The target is a DUF4287 domain-containing protein from an Actinomycetota bacterium, and the sequence shown may represent only one domain of it. The binder is a helical miniprotein of 63 residues.

Target sequence: MATKKKSQLARKPERSAHFPAIEKKHGKPVSHWLKLLAPLRGRPYTEQMALLQGRHRFSRNHANAVVMYFRGSKSSRRVSTLAEFIAQCPGERGATIKKIFAVARKSHPDARVVIAWNQPMLKVGDHYIFGVSATKDYLLFGIWNQDVHKQLANRFTGLMQLKKTVRLPADWKVDTKLLNDIVRLSVGARR

Starting binder sequence: MDIDFEKYDIDDEEDVEELKDVIESYDVEAVMDYMGSDEFYDKYADNNGLIFILVLLVFEILD

Predicted starting complex, target first:
Amino acid sequence: MATKKKSQLARKPERSAHFPAIEKKHGKPVSHWLKLLAPLRGRPYTEQMALLQGRHRFSRNHANAVVMYFRGSKSSRRVSTLAEFIAQCPGERGATIKKIFAVARKSHPDARVVIAWNQPMLKVGDHYIFGVSATKDYLLFGIWNQDVHKQLANRFTGLMQLKKTVRLPADWKVDTKLLNDIVRLSVGARR
Amino acid sequence: MDIDFEKYDIDDEEDVEELKDVIESYDVEAVMDYMGSDEFYDKYADNNGLIFILVLLVFEILD
Repeated sequence: MATKKKSQLARKPERSAHFPAIEKKHGKPVSHWLKLLAPLRGRPYTEQMALLQGRHRFSRNHANAVVMYFRGSKSSRRVSTLAEFIAQCPGERGATIKKIFAVARKSHPDARVVIAWNQPMLKVGDHYIFGVSATKDYLLFGIWNQDVHKQLANRFTGLMQLKKTVRLPADWKVDTKLLNDIVRLSVGARR
Repeated sequence: MDIDFEKYDIDDEEDVEELKDVIESYDVEAVMDYMGSDEFYDKYADNNGLIFILVLLVFEILD
């Protein structure tokens, strides 16, 4: 498990929520900083960040808020719920993700779906069991406990496997027995 | 952060192993802290597969 207890679950509201602190620290309204960025419109993010951080000693977080606002982004791109994550994955990918978590929760009522590092995870107590993510065309499935992954690797026959993940087709026929075994073995390994 | 994680093909085992080595040589705790920042998600949120692989690599290294 992680050596730090930090969770990556924060959903930031408007980027303008940073502006009072920025204006206090730097002594100028954010409109001043937006005007300084204007000649760099269309230039790389890193160049825009370098203006504020390098020339004006902005913290990384403050510079990011101003630069992203300048670029037209009014709010953070983080998600807080499975429903929000699935909204970014329409069609078969989202339906399959929803089904995977529904099957696992039905079999293990003490399991919870959480968002960690912007990705949906199944958690029991303080322990992550597995995560699911999506690319454009397929899903990534990762069992948190490496020994459980190794023990069950032959159950993913016909699927592309990397050391830490399995690629699932977007319309994967959700294997209830496999999911139940993954959760059971992962919970049992904690004992 | 000086590392451009988009250089790596998550479907290529050699790239994933190289990415692990890069994280280890840079500073895994610094990478983990960066992965908690709004800047990270502003850059990488469209690449959920990469984020997922990074999480698994970081926790493998910390283990």

The site combines a largely strand-built surface, including target Q119, G131 to S133 and L140 to G142, with nearby tryptophans W117 and W144 and basic residues such as R60, R77, R78, K163 and K164. In the starting design, binder helix 4 lies against the strands and tryptophans, while helix 3 faces the arginines. All structures and binding outcomes described here are computational estimates, and none has been tested experimentally.

Trial 1 applies Y41F, K43R and E60D to the starting design, and predicted affinity is higher. In helix 3, binder F41 packs against target R78, W117 and N118 as the tyrosine did, so these contacts do not need the hydroxyl. Binder R43 reaches target Y45, whereas the lysine had no stable partner, and D60 in helix 4 preserves the salt bridge to target K164. Arginine's flat guanidinium group suits an aromatic neighbour and may contribute, although its effect is not isolated. This design becomes the current lead.

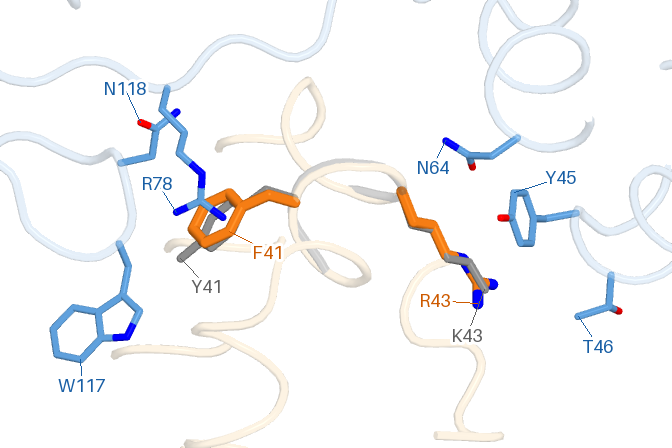
Y41F and K43R near target Y45, R78, W117 and N118, with the old binder overlaid on the new pose, old side chains in gray, new ones in orange and target residues in blue. Dashes in these pictures mark polar contacts in a single prediction; the text goes by what most predictions agree on, which may be fewer bonds.

Trial 2 introduces E39D and F59L, and the variant underperforms by a wide margin in silico. Binder D39 in helix 3 retains the salt bridge to target R60. In helix 4, F59 touched both target W117 and W144, but leucine reaches only W144. Giving up aromatic packing with nothing in exchange is a plausible cause, though the shorter acid could also matter. Both replacements are discarded.

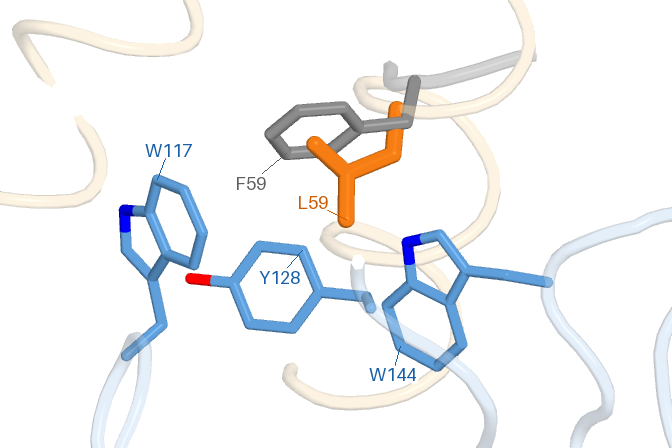
F59L beside target W117, Y128 and W144.

Trial 3 combines I53M and F59M, and predicted affinity is essentially unchanged. Binder M53 in helix 4 packs against target T165 as isoleucine did, and M59 spans both target tryptophans. Long, flexible methionine appears able to stand in for either hydrophobic residue here. The current lead is retained.

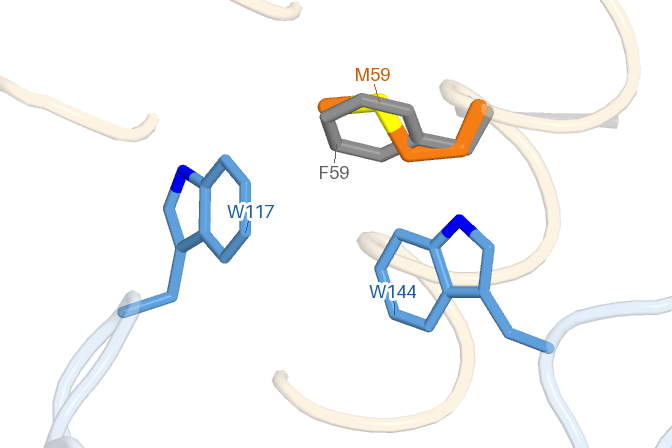
F59M beside target W117 and W144.

Trial 4 tests I10D with E17L, and predicted affinity is much lower. Previously, binder loop residue I10 grazed target L140 and L162, and E17 in helix 1 formed a salt bridge with target K163. The variant cannot be placed on the target with confidence, so its contacts are unknown. A charge beside two leucines, the removal of an ion pair or a disturbed binder fold could each be responsible. Neither replacement is kept.

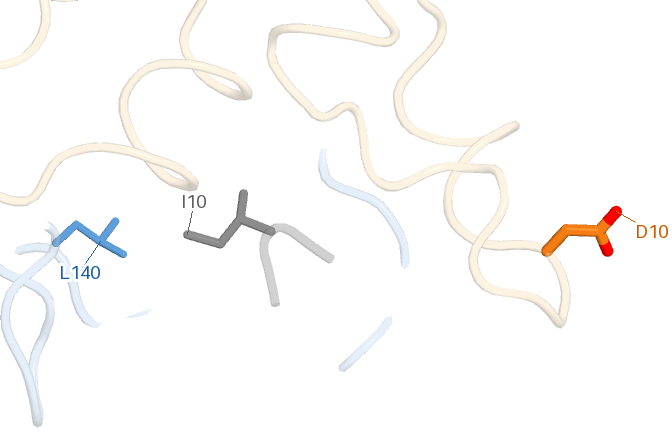
I10D near target L140, with the variant overlaid on the earlier design's pose.

Trial 5 pairs R43N with F59M and falls far short of the current lead in silico. Binder M59 again touches both target tryptophans, but the short N43 loses target Y45, and the salt bridges from binder E6 to target R71 and binder E39 to target R60 disappear. Because F59M was tolerated in trial 3, suspicion falls on R43N, which may alter how helix 3 sits. The pair is dropped.

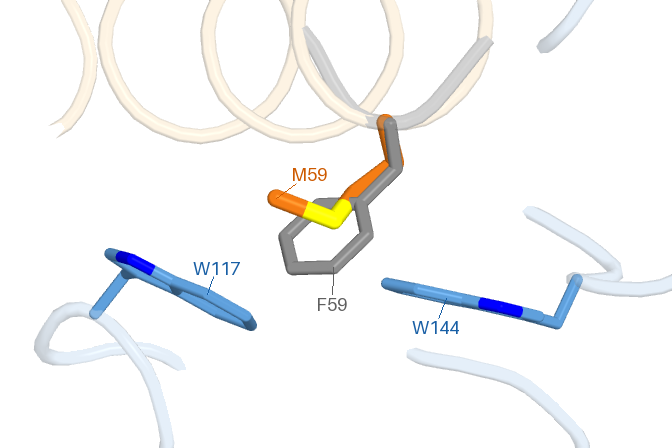
F59M beside target W117 and W144, with the old binder overlaid on the new pose.

Trial 6 makes three replacements in helix 4, F52M, V55W and F59Y, and predicted affinity drops sharply. Binder F52 covered a broad patch of the target's strands. Methionine keeps part of it and touches target W144, but loses target M121, F141, G142 and T165. Binder W55 contacts target W117 without the valine's contact to W144, while binder Y59 keeps both and adds target Y128. Removing a flat ring from the strands and adding bulk one turn away may spoil the fit of the helix. The current lead stands.

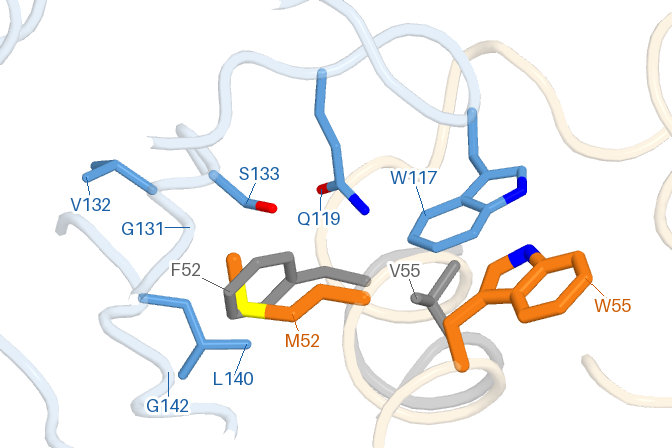
F52M and V55W against target W117, Q119, G131 to S133, L140 and G142.

Trial 7 introduces A45Q and F59H, and the variant outperforms the current lead in silico. In helix 3, binder A45 touched only target S76, whereas glutamine packs against target M68 and R77 and hydrogen bonds to S73. Binder H59 gives up target W117 but still packs against W144 and now hydrogen bonds to it, including its backbone. Both positions seem to suit side chains that combine packing with hydrogen bonding, which leucine at position 59 could not offer. Both replacements are carried forward.

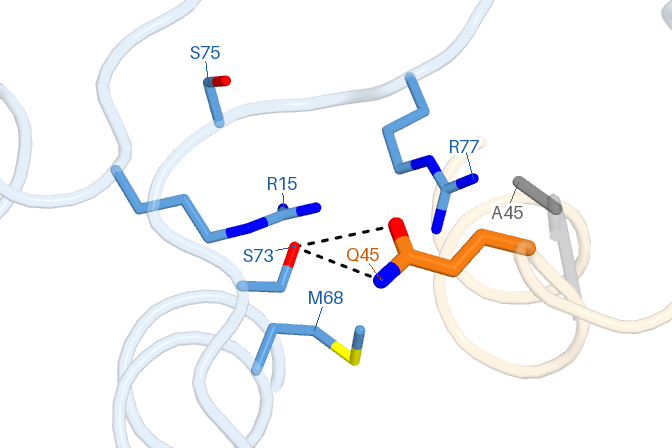
A45Q among target R15, M68, S73, S75 and R77, with the old binder overlaid on the new pose.

Trial 8 tests F41W and I51Q, and predicted affinity is lower. Binder W41 meets the same target residues as phenylalanine, namely R78, W117 and N118. In helix 4, Q51 hydrogen bonds to target Q119, where isoleucine lightly touched W117 and Q119. The contacts do not explain the decline, although burying a polar amide or accommodating a larger ring could carry a cost. Neither replacement is adopted.

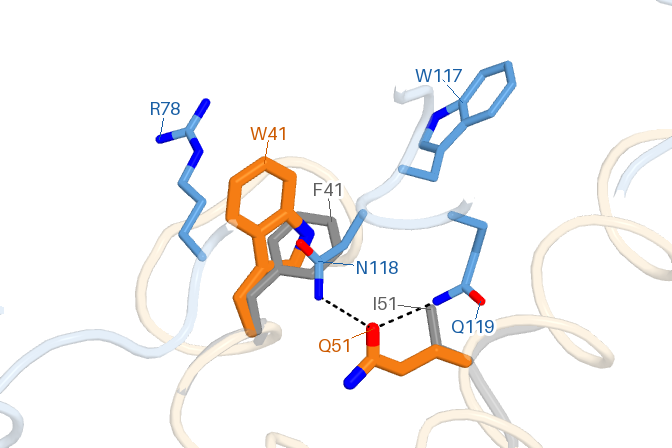
F41W and I51Q near target R78, W117, N118 and Q119.

Trial 9 changes helix 4 with L56F and D60N, giving higher predicted affinity. Binder L56 touched target W144 and K164, while phenylalanine lies across target G142, I143, W144 and T165. Glycine has no side chain, so it plausibly leaves room for a ring to settle close to the strand. Binder N60 gives up the salt bridge to target K164 but still packs against it and gains hydrogen bonds to target Q146. Elsewhere, binder D42 replaces E39 as the partner of target R60. The individual contributions are unresolved, and this variant becomes the current lead.

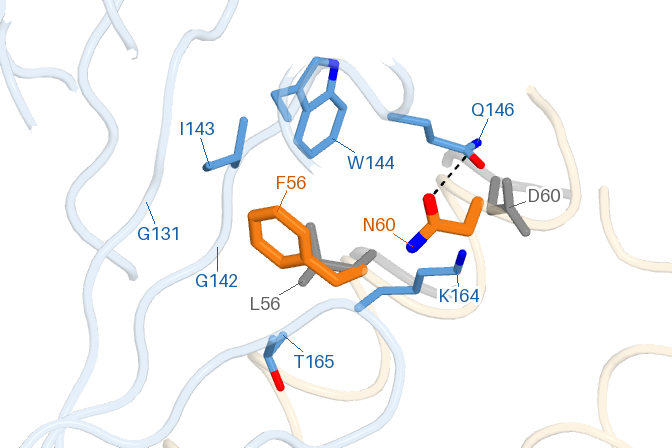
L56F and D60N near target G142 to W144, Q146, K164 and T165.

Trial 10, with N48L and N60H, underperforms in silico. At the start of helix 4, binder N48 only brushed target R77, F85, Q119, S133 and A134. Leucine packs against F85, and its backbone hydrogen bonds to Q119. Binder H60 reproduces the asparagine's contacts with target Q146 and K164. These local contacts offer no clear explanation, although binder D46 stops packing against target R77 and binder I53 loses target L162. The current lead is unchanged.

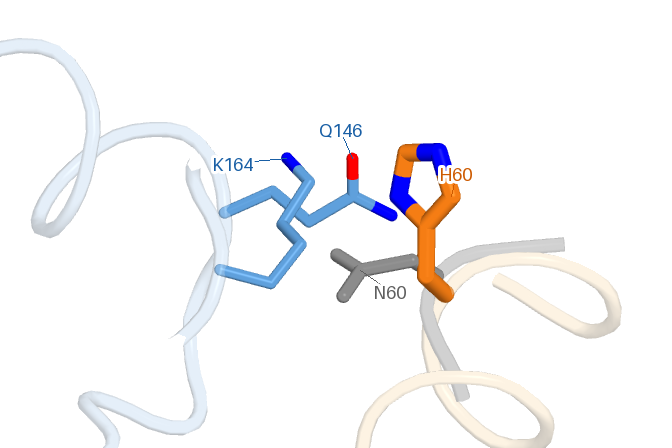
N60H beside target Q146 and K164.

Trial 11 combines F41T, D46Y and G49M, and predicted affinity falls. Binder T41 hydrogen bonds to target R78 but lacks the ring's contact with target R77. In the loop after helix 3, binder Y46 still packs against target R77, but loses the aspartate's salt bridge to it and hydrogen bond to target S73. Binder M49 in helix 4 packs against target L140, which glycine scarcely reached. The added packing may not repay the weakened hold on this polar, basic loop of the target. All three replacements are discarded.

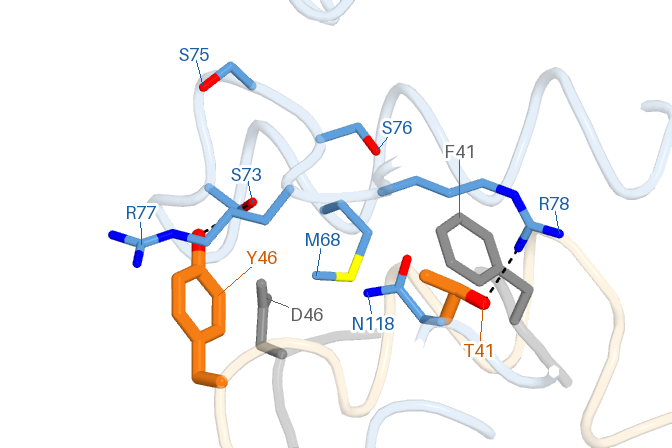
F41T and D46Y near target S73, S75 to R78 and N118.

Trial 12 introduces F41Y and Q45N, with no appreciable change in silico. Binder Y41 trades target R77 for W117 while keeping R78 and N118. Binder N45 preserves the glutamine's hydrogen bonds, which in the current lead go to target R15 and the R77 backbone, and adds one to the target S75 backbone. Binder D46 loses its salt bridge to target R77, so gains and losses may cancel. The current lead remains in place.

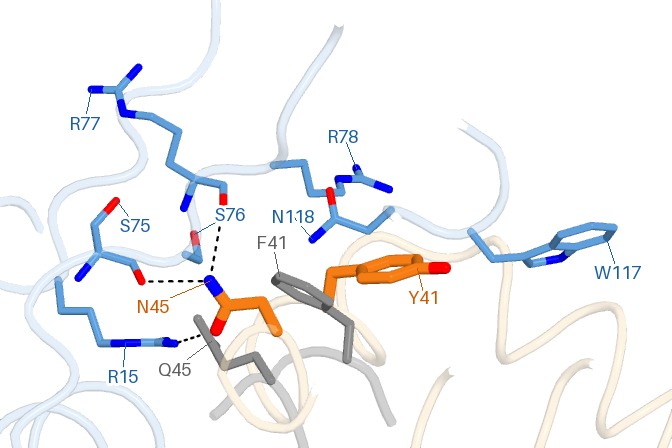
Q45N and F41Y near target R15, S75 to R78, W117 and N118.

Trial 13 tests R43Q, F56M and H59F, and predicted affinity is lower. Binder Q43 still touches target Y45, but M56 loses target I143. Restoring binder F59 recovers packing against target W117 at the expense of the hydrogen bonds to W144. The outcome is consistent with a preference for the ring at position 56 and histidine at 59, without isolating either. None of these replacements is kept.

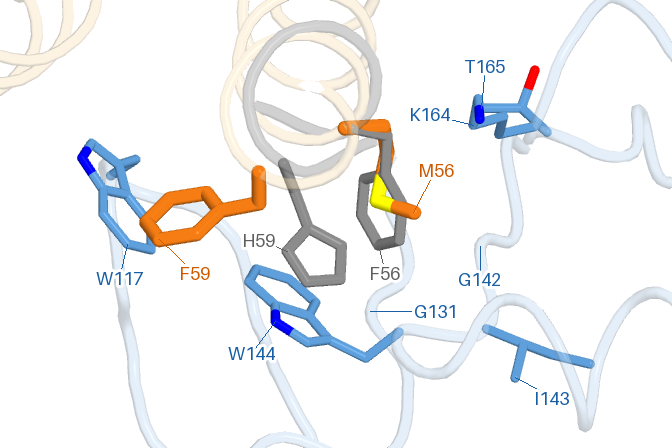
F56M and H59F near target W117, G142 to W144, K164 and T165.

Trial 14 pairs E17T with D42L, and predicted affinity stays about level. Binder T17 loses the salt bridge to target K163. In helix 3, binder L42 leaves target R60 and N64 to pack against M68 and R71, with a backbone hydrogen bond to R71. Neither original ion pair appears indispensable, although the new packing may be compensating for their loss. The current lead is retained.

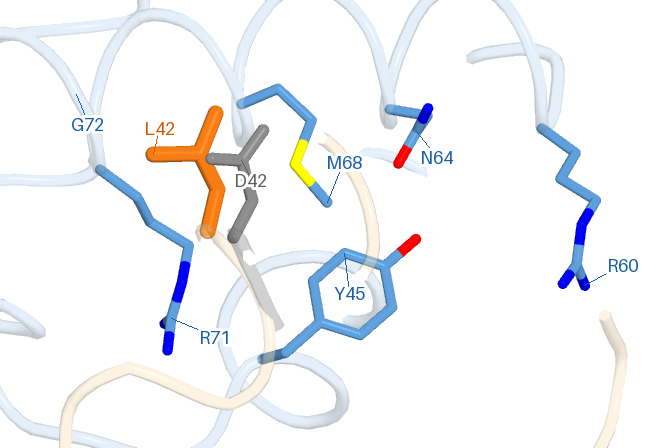
D42L among target R60, N64, M68 and R71.

Trial 15 makes E17D and F41Y, and the variant underperforms in silico. Binder D17 keeps the salt bridge to target K163 but no longer packs against it, and binder Y41 again exchanges target R77 for W117. Binder Q45 also loses its hydrogen bond to target R15. Since F41Y and a more drastic change at position 17 each appeared in neutral trials, the contacts give no convincing cause. Both replacements are dropped.

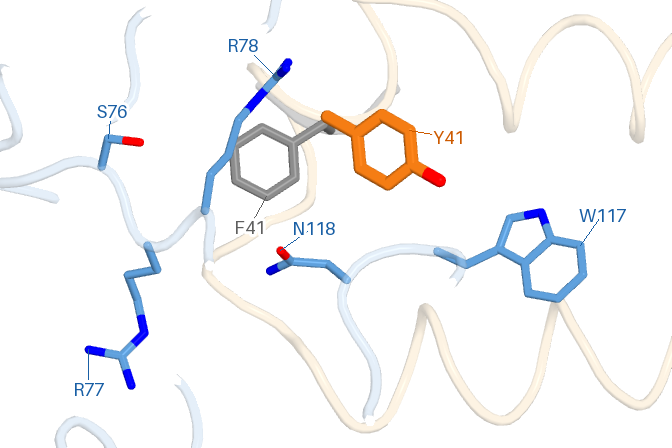
F41Y near target S76 to R78, W117 and N118.

Trial 16 introduces F52L and F56L, and predicted affinity is far lower. Binder L52 reaches only target G131, S133 and L140, losing Q119, V132, F141, G142 and T165. Binder L56 returns to target W144 and K164, giving up G142, I143 and T165. Both side chains remain hydrophobic, which suggests that the strands need the breadth and flatness of a ring. Earlier leads carried L56, so F52L is the likelier source of so large a decline. The variant is set aside.

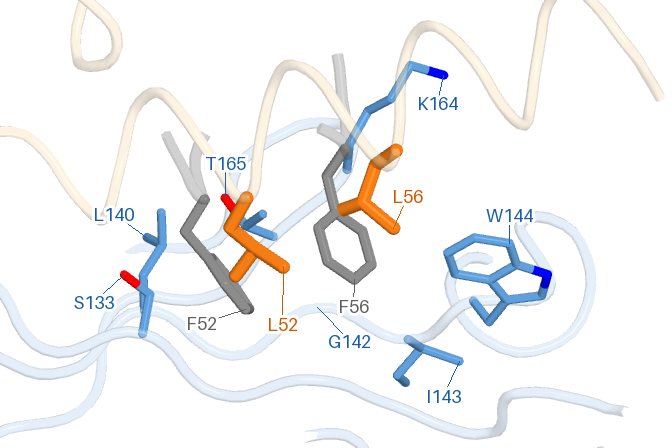
F52L and F56L against target S133, L140, G142 to W144, K164 and T165.

The best design overall is the one from trial 9. It differs from the start by Y41F, K43R, A45Q, L56F, F59H and E60N, the last reached by way of aspartate. Its interface is modelled with confidence, and its predicted affinity is far higher than that of the starting design.

Final binder sequence: MDIDFEKYDIDDEEDVEELKDVIESYDVEAVMDYMGSDEFFDRYQDNNGLIFILVFLVHNILD

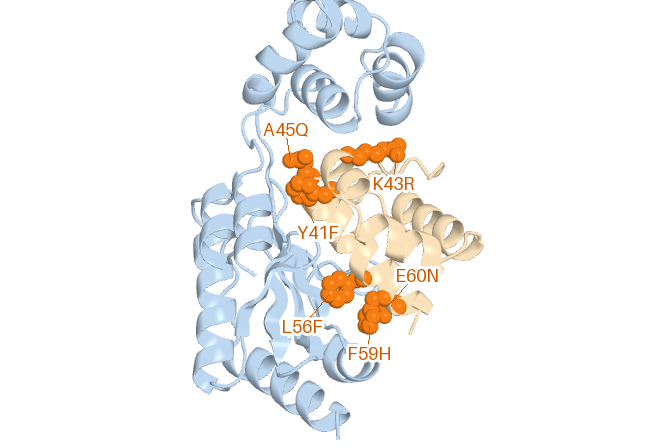
The final complex, with the target in pale blue, the binder in pale orange and side chains that differ from the start as orange spheres.

The predictions favor a binder whose helix 4 lays phenylalanines at positions 52 and 56 on the target's strands around G131 and G142, supported by hydrophobic residues at 51, 53 and 55. Toward the end of that helix, they favor histidine at 59 and asparagine at 60 for hydrogen bonding to target W144 and Q146. Around helix 3, the preferred pattern is phenylalanine at 41 against target R77 and R78, arginine at 43 against target Y45, an amide at 45 and aspartate at 46 facing the target loop from S73 to R77.

Because every trial changes several residues, these preferences are inferences from combinations. The predictions argue most strongly against replacing binder F52 with an aliphatic residue, and also caution against tryptophan at 55, leucine at 59, asparagine at 43 and aspartate at 10, each of which appears in a variant with much lower predicted affinity. Salt bridges at binder positions 17, 42 and 60 appear exchangeable when other contacts take their place, whereas no variant that gives up aromatic coverage of the strands holds its ground in silico.